# Reading a Phosphatase Binder, One Mutation at a Time

The target is a PPM-type phosphatase domain-containing protein from Thermodesulfobacteriota, possibly one domain of it; the binder is a small 83-residue protein.

Target sequence: MPQLDAHLEKYSLEGPDDACGDTGVIKLGGKTAFVALIDVLGHGNKAHQVALMAEEFLAENYKSNLVDLTWRLHKHLKGTRGAVAAMCRVNLQNRQLSYVGVGNINTRIYGGGAYKFVPRGGILGFRSPTPKELKVDFHVGDTLVLTSDGVRENFDLLDYPGLLTGSAGDIAKKIIHHLGKGTDDACCLVLRN

Starting binder sequence: DYRYEAVFEDRRGERFEAIFFDDDDDFRDGDEVEAYGVYRNRKVEIKLRYDGGRFYFVRARYASDPDRDLDIRLLSYRQVRER

Predicted starting complex, target first:
């Protein structure tokens, strides 16, 4: 049986990945996954420290309900420069993907169950609406892609043959390479079923 | 360290908030800073200029549409402690 495959690829505008304000979390179980992408406001070491705060919090609490988790992350980041985020949970037993997004992380499913999520506007740690959870089907062969705003979201897939082929790592690296803007930190998380 | 919380208004009177940062507490006349907010459910990036002890609006754009200026104005701002 196919297993879930996931990869987080980062590009730091100002050098090594440890200065990047974009980050993510991947937690794979047997038939379940949790993934999140976080884009902290601003750049440099201050943004990176908040990214580590967010990453650690999500890694420790990821089993919570997505709405509750998002709201708790909002409270955890209070007083910091804040972040935008998207979070997904996949359960292969019922072939369901759950989503919460606050801000402007681009979240898409490619394949038979193609879908583009629209996040609620907000900044976690500053001003956030009540998070809203959306549930959609996630089929065998579907690819979930999360990208920060350092990656172009408007593109014609036909201009990039083979972009969505290979492992999650292959796909994430190709997305950063071909669609990264080069003017901001960038982050791409891919989950394949 | 400190952050600023700012209020902006569009032509129709719709208000929204944004934040920006003063990492070194050392703004000098002519310095520019970027503020981040959410307007119409989209992330906005706002450029302000510091001059004579005050911040002034320069321009604003959606993060997703960097070639189109938004017609908004700065109403007020306050300094708060950044965690």
């Amino acid at each position: 049986m196919p297993q879930l495959d996931a990869h987080l690829e980062k590009y730091s505008l100002e050098g090594p990945d440890d200065a990047c304000g974009d980050t993510g979390v991947i937690k794979l179980g047997g038939k379940t996954a949790f993934v999140a992408l976080i884009d902290v406001l601003g750049h440099g070491n201050k943004a990176h420290q908040v990214a580590l705060m967010a990453e650690e919090f999500l890694a420790e609490n990821y089993k919570s309900n997505l709405v509750d988790l998002t709201w708790r992350l909002h409270k955890h980041l209070k007083g910091t420069r804040g972040a935008v985020a998207a979070m997904c949970r996949v359960n292969l037993q019922n072939r369901q993907l759950s989503y919460v997004g606050v801000g402007n992380i681009n979240t898409r499913i490619y394949g038979g169950g193609a879908y583009k999520f629209v996040p609620r506007g907000g900044i976690l740690g500053f001003r956030s609406p009540t998070p809203k959870e959306l549930k959609v089907d996630f089929h065998v062969g579907d690819t979930l892609v999360l990208t920060s705003d350092g990656v172009r979201e408007n593109f014609d897939l036909l201009d990039y043959p083979g972009l969505l082929t290979g492992s999650a790592g292959d796909i994430a690296k190709k997305i950063i390479h071909h669609l990264g803007k080069g003017t901001d930190d960038a982050c791409c998380l891919v989950l394949r079923n | 360290d400190y952050r600023y919380e700012a209020v902006f208004e569009d032509r129709r009177g719709e208000r929204f908030e944004a934040i920006f940062f003063d990492d070194d507490d050392d703004f000098r006349d002519g310095d520019e800073v970027e503020a981040y907010g959410v307007y119409r459910n989209r992330k906005v990036e706002i450029k302000l200029r510091y001059d004579g002890g005050r911040f002034y609006f320069v321009r604003a754009r959606y993060a997703s549409d960097p070639d189109r200026d938004l017609d908004i104005r700065l109403l007020s701002y306050r300094q708060v402690r950044e965690r």

PPM phosphatases are metal-dependent enzymes that remove phosphate groups from proteins. Every structure and outcome below is computed, not measured: the effects are likely, but they remain unverified predictions of a structural model.

## The site

The target surface is mixed. Leu41 and Phe126 offer greasy patches, Lys46, Arg81 and Arg127 carry positive charge, and Asp149 is negative. Between them run glycine-rich loops, including Gly79 and Gly121-Gly122, where exposed backbone can form hydrogen bonds.

In the starting design, binder Ile19 and Phe21 cover target Leu41, and Ile19 also touches Phe126 beside Glu5 and Glu17. Asp1, Glu17, Asp23 and Glu82 pair with target lysine or arginine. Arg3 and Arg83 reach the backbone around Gly79, and Val38 rests on Gly121 and Gly122. Lys43 forms a salt bridge with Asp149, while Glu45 sits close to that same acid with a like charge.

Each design below starts from the running best, which changes only when a variant is predicted to beat it.

## Glu5Lys + Glu17Asp + Ile19Ala

In simulations of the complex, this variant is predicted to bind far less favorably than the running best, so the starting design stays. The original Glu5 and Ile19 touch target Phe126, Ile19 also covers Leu41, and Glu17 adds a salt bridge to Arg127. The model finds no reliable placement for the variant, so its new contacts cannot be read. One plausible factor is that Ala19 is too small to replace isoleucine's greasy contact, though the mutations are not separated.

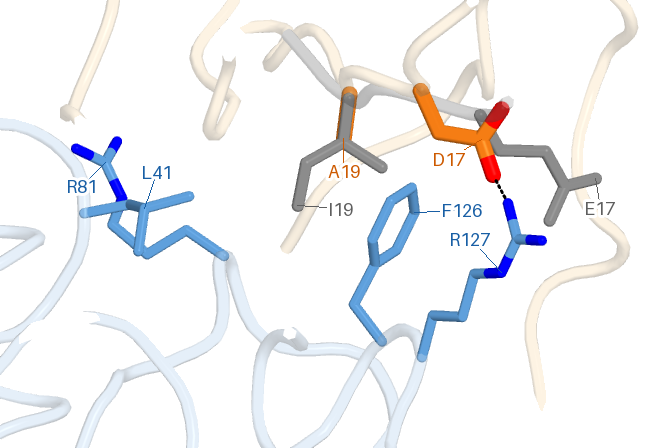
Close-up of Glu17Asp and Ile19Ala near target Leu41, Arg81, Phe126 and Arg127, with old side chains gray, new ones orange and target residues blue. In every panel, a dashed line is a polar contact in that particular model; a bond that most other predictions lack is treated as absent in the text.

## Phe21Tyr + Arg81Glu + Arg83Ser

On the binder, these mutations take predicted binding far down vs. the running best, which is kept. Phe21 had covered target Leu41 and Arg81, and binder Arg81 was only a marginal neighbor of target Gly79. Arg83 did more: its side chain hydrogen-bonds to the backbone of His76 and Lys78, and its own backbone bonds with that of Gly79. Again no trustworthy pose emerges. Serine is probably too short to repeat arginine's reach, but the other two changes may share the blame.

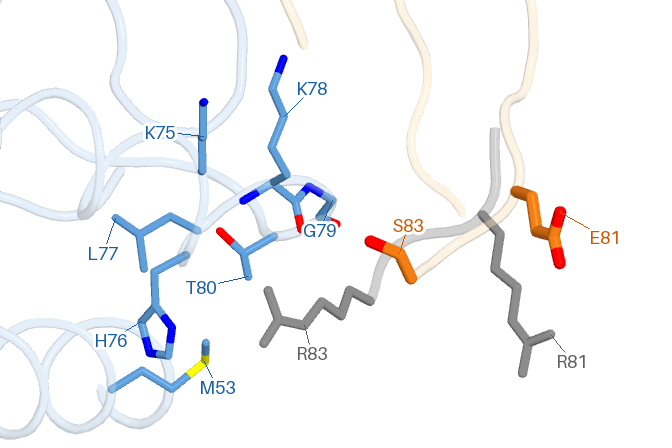
Close-up of Arg83Ser and Arg81Glu, laid onto the earlier design's pose, near target Met53, Lys75, His76, Leu77, Lys78, Gly79 and Thr80.

## Glu5Val + Tyr36Phe

With this pair, the predicted hold of the binder on the target loosens, and the running best stands. The mutated positions themselves look healthy: Val5 still touches Phe126, and Phe36 keeps Leu41 while adding Gly42 and Arg81. But the whole pose shifts. Asp1 loses its salt bridge with Lys46, and Arg3 loses both Gly79 and its hydrogen bond to the backbone of Thr80. Glu17, Ile19 and Phe21 pick up new neighbors, yet the lost polar anchors probably cost more.

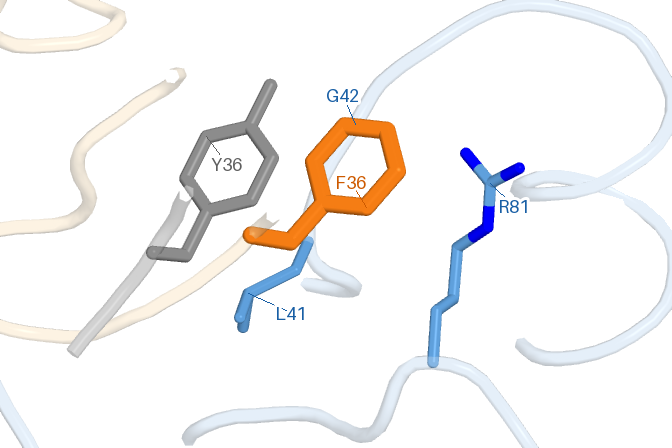
Close-up of Tyr36Phe near target Leu41, Gly42 and Arg81.

## Glu17Asp + Glu82Ala

The model's entry for this variant has it predicted to bind the target less tightly than the running best, so it is set aside. Asp17 keeps Glu17's contact with Phe126 and its salt bridge with Arg127. Ala82 is different: glutamate had touched Thr80 and paired with target Arg81, whereas alanine only grazes Gly79. Phe21 also swaps Leu41 for Thr80. The likeliest reason is that alanine has no charge to offer Arg81.

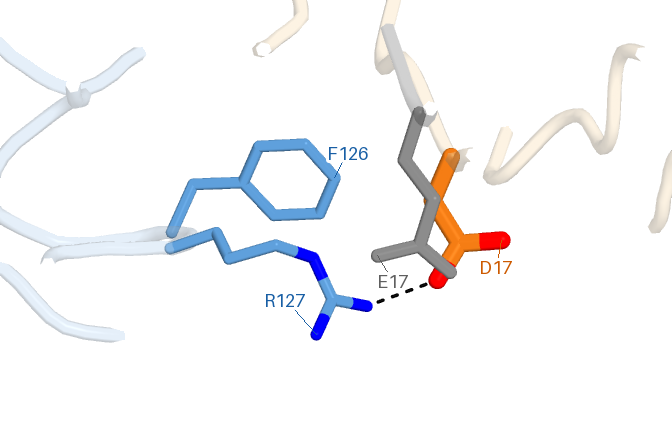
Close-up of Glu17Asp near target Phe126 and Arg127.

## Arg3Asn + Ile19Phe

This pair likely makes the binder a much looser one than the running best, which remains in place. Arg3 had packed against Gly79 and hydrogen-bonded to the backbone of Thr80, while Ile19 bridged Leu41 and Phe126. The model settles on no dependable pose, so neither replacement can be judged by its contacts. Phenylalanine may be too bulky for the space isoleucine filled, but Arg3Asn could matter as much.

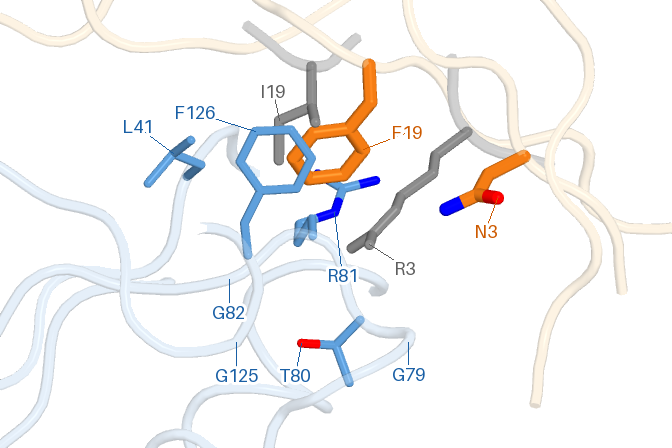
Close-up of Ile19Phe and Arg3Asn near target Leu41, Gly79, Thr80, Arg81, Gly82, Gly125 and Phe126.

## Glu17Asp + Val38Ile

In simulations of the complex, this variant is predicted to bind less favorably than the running best, and the starting design is kept once more. Asp17 retains Phe126 and the Arg127 salt bridge. Val38, which lay on Gly121 and Gly122, becomes an isoleucine that rests on Asn104 instead, and Phe21 loses Leu41. The larger side chain may suit this glycine surface less well than valine.

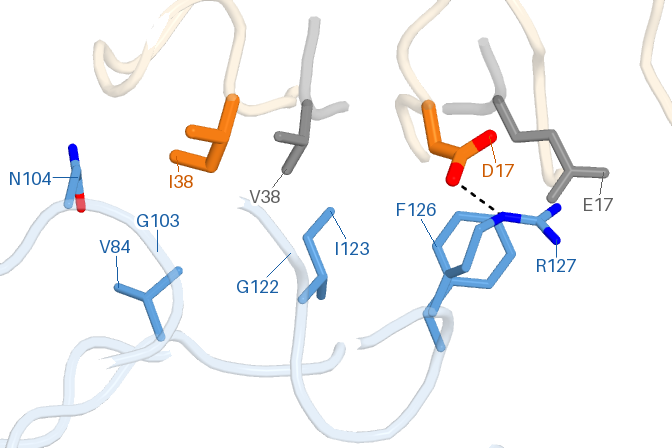
Close-up of Val38Ile and Glu17Asp near target Val84, Gly103, Asn104, Gly122, Ile123, Phe126 and Arg127.

## Glu17Asp + Ala35Gly

On the binder, this pair takes predicted binding up vs. the running best, and both mutations are carried forward. Asp17 again holds Phe126 and Arg127. Position 35, in a strand, has no steady target contact before or after. Elsewhere, Arg3 bonds to the backbone of Gly79, Phe21 reaches Gly42, and Asn41 forms a backbone-to-backbone hydrogen bond with Gly121; Ile19 loses Leu41 and Val38 loses Gly121. Glycine's flexibility might let the strand adjust, but the contacts do not show which mutation helps.

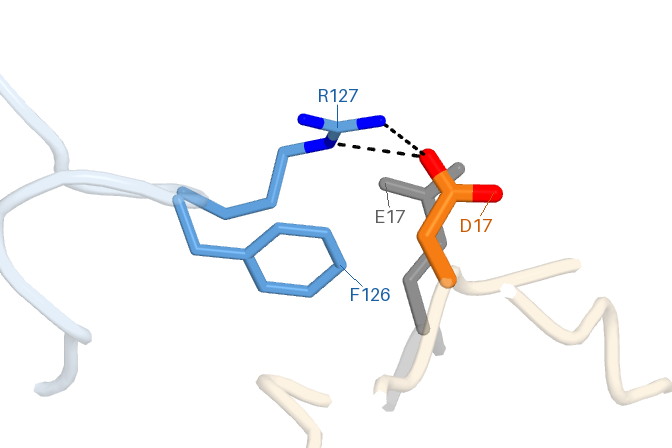
Close-up of Glu17Asp near target Phe126 and Arg127.

## Glu5Met + Ala18Ile

With these mutations, the predicted hold on the target loosens greatly, so the running best is unchanged. Glu5 had touched Phe126, and Ala18 sat at the margin of the same residue. No convincing pose is found, leaving nothing to compare. Isoleucine's added bulk at 18 could be disruptive, but the pair does not isolate it.

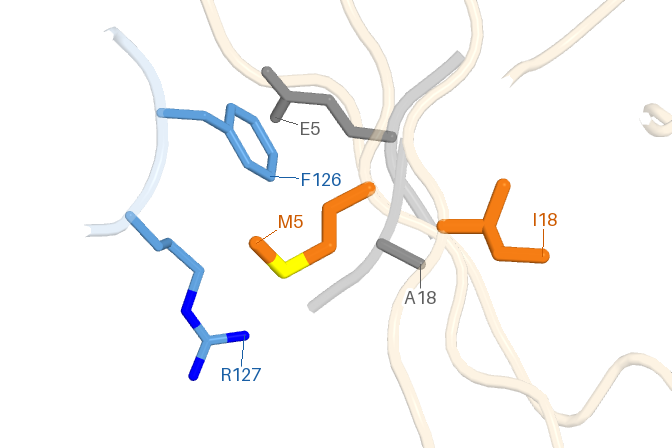
Close-up of Glu5Met and Ala18Ile near target Phe126 and Arg127.

## Asp26Pro + Lys43Asn + Glu45Arg

The model's entry for this variant has it predicted to bind the target far more tightly than the running best, and all three mutations are carried forward. Pro26, like Asp26, has no steady target contact. Lys43 had hydrogen-bonded to Asn104; Asn43 instead bonds to the backbone of Gly122. Glu45, a like charge near target Asp149, becomes an arginine that forms a salt bridge with it, and Val38 regains Gly121. Relieving that repulsion is a likely contributor, though the three changes arrive together.

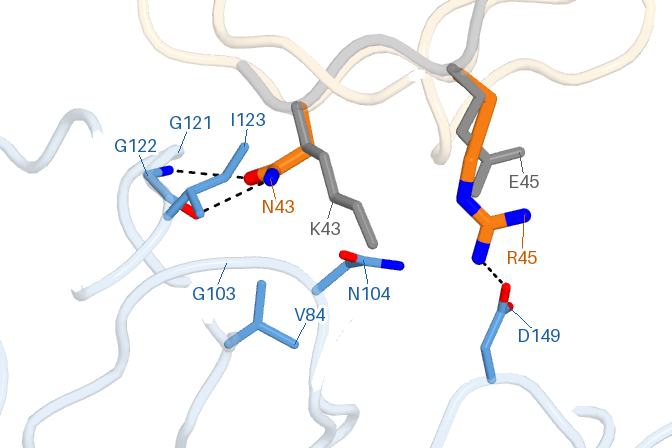
Close-up of Lys43Asn and Glu45Arg near target Val84, Gly103, Asn104, Gly121, Gly122, Ile123 and Asp149.

## Asp17Glu + Gly37Val + Val38Ile

This trio likely makes the binder far looser than the running best, so it is not adopted. Glu17 keeps the salt bridge with Arg127 but loses Phe126, as does Glu5. Val37, like Gly37, only skirts Ile123, and Ile38 keeps valine's contacts with Gly121, Gly122 and Ile123. Tyr36 and Glu82 even gain hydrogen bonds to target backbone. The weaker cover on Phe126 may matter, but the contacts do not fully account for so large a drop.

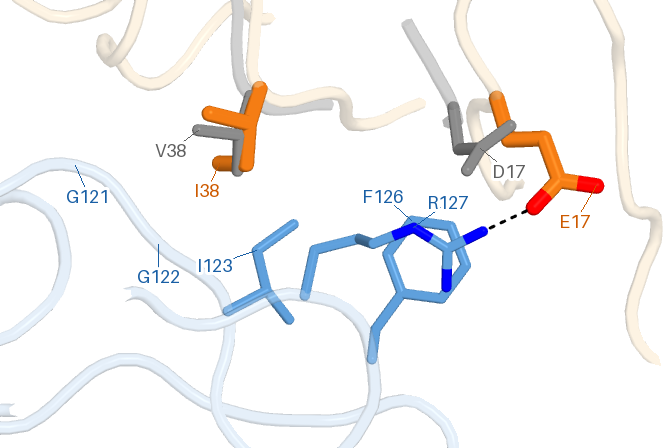
Close-up of Val38Ile and Asp17Glu near target Gly121, Gly122, Ile123, Phe126 and Arg127.

## Arg3Lys + Arg45Asn

In simulations of the complex, this variant is predicted to bind about as favorably as the running best, which is retained. Lys3 still hydrogen-bonds to target backbone, at Gly79 and Thr80, though it no longer packs against Gly79. Asn45 gives up the salt bridge with Asp149 and finds no steady contact. A neutral asparagine at least brings back no repulsion, which may be why the loss appears cheap.

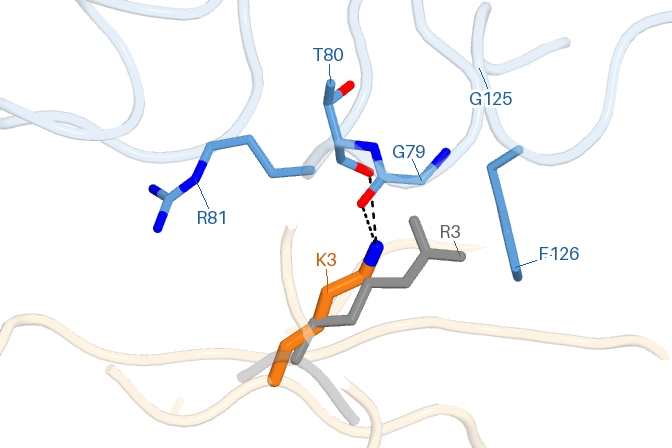
Close-up of Arg3Lys near target Gly79, Thr80, Arg81, Gly125 and Phe126.

## Asn43Ser + Arg45Ala

On the binder, this pair takes predicted binding down vs. the running best, which stays. Ser43 loses the hydrogen bond to the backbone of Gly122 and merely brushes the surrounding loops, while Ala45 loses the salt bridge with Asp149. The shorter serine probably cannot replace asparagine's polar contact, although Ala45 may also contribute.

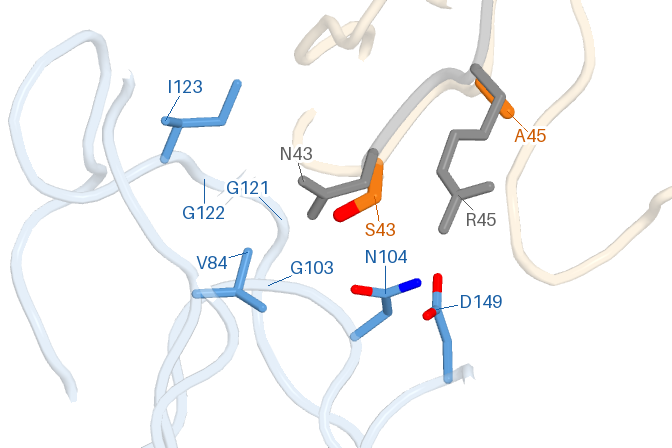
Close-up of Asn43Ser and Arg45Ala near target Val84, Gly103, Asn104, Gly121, Gly122, Ile123 and Asp149.

## Asn43Asp + Glu82Asn

With this pair, the predicted hold on the target loosens, and the running best stands. Asp43 actually gains contacts, touching Gly103 and Gly121 and hydrogen-bonding to the backbone of Asn104 and Gly122. Asn82, however, loses the salt bridge with target Arg81. Asp22 replaces Asp1 as partner to Lys46, and Arg83 loses Thr80. The missing charge pair at 82 may outweigh the new bonds at 43, but the two mutations are not separated.

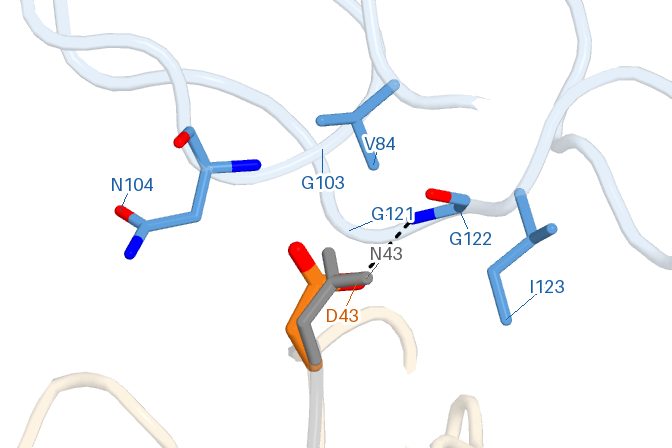
Close-up of Asn43Asp near target Val84, Gly103, Asn104, Gly121, Gly122 and Ile123.

## Asn41Asp + Ile72Val + Glu82Met

The model's entry for this variant has it predicted to bind about as tightly as the running best, so nothing is carried forward. Asp41 keeps the backbone bond with Gly121 and adds a salt bridge with Arg120. Met82 still packs against target Arg81 but cannot pair with its charge. Position 72 has no steady contact either way, and Phe21 loses Gly42. The salt bridge gained at 41 may balance the one lost at 82.

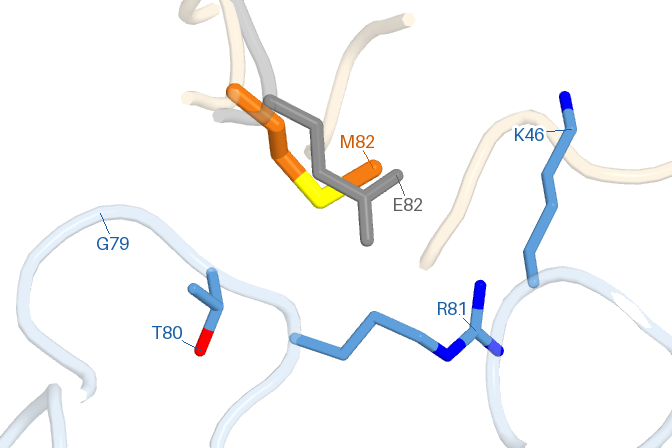
Close-up of Glu82Met near target Lys46, Gly79, Thr80 and Arg81.

## Glu5Met + Asp17Ile + Ile19Met

This trio likely makes the binder neither tighter nor looser than the running best, which is kept. Met5, Ile17 and Met19 all touch Phe126. Ile17 gives up the salt bridge with Arg127, and Met19 trades Leu41 and Arg81 for Ile123. Tyr36 gains Gly42, while Val38 loses Gly121. Greasy contact with Phe126 may compensate for the missing charge pair.

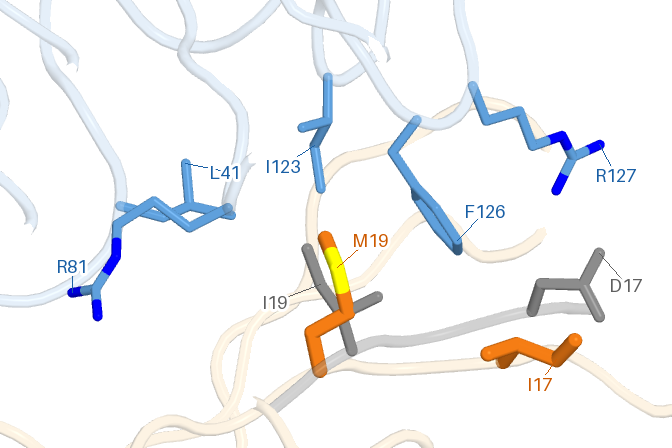
Close-up of Ile19Met and Asp17Ile near target Leu41, Arg81, Ile123, Phe126 and Arg127.

## The overall best design

The overall best is the starting design plus Glu17Asp, Ala35Gly, Asp26Pro, Lys43Asn and Glu45Arg. It is predicted to bind far better than the start, with a confidently modelled interface.

Final binder sequence: DYRYEAVFEDRRGERFDAIFFDDDDPFRDGDEVEGYGVYRNRNVRIKLRYDGGRFYFVRARYASDPDRDLDIRLLSYRQVRER

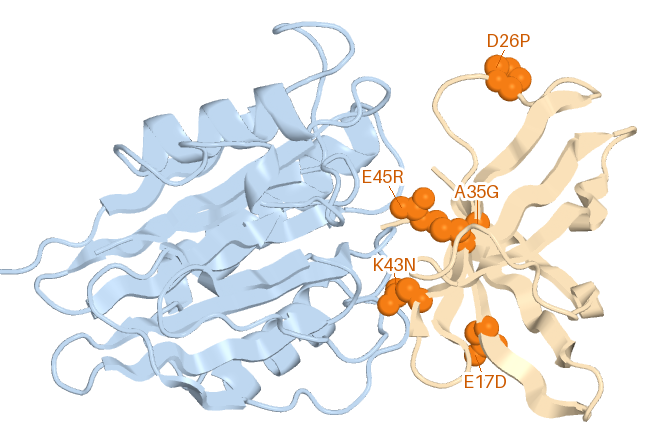
The whole final complex, with the target pale blue, the binder pale orange, and the side chains that differ from the start shown as orange spheres.

## What this target wants from a binder

The predictions favor a greasy center ringed by matched charges. At 19, a medium-sized hydrophobic side chain such as isoleucine or methionine suits the patch around Phe126; the alanine and phenylalanine variants both fare far worse, though always with companions. Phe21 and Tyr36 supply further cover around Leu41. At 17, aspartate serves both Phe126 and Arg127, and isoleucine is tolerated in one combination.

Around Gly79, a long, positive side chain at 3 is favored, either arginine or lysine, and Arg83 is best left alone. Glutamate at 82 answers target Arg81; methionine is tolerated alongside Asn41Asp, while alanine and asparagine appear only in designs predicted to be weaker.

Near Asp149, avoid negative charge at 45: arginine pairs with the acid, and neutral asparagine seems acceptable. Asparagine at 43 is the favored partner for the Gly122 backbone, since serine and aspartate both appear in variants with weaker predicted binding. Valine at 38 looks safer than isoleucine. Most of these mutations were tested in company, so each lesson is a lead to test singly, not a settled rule.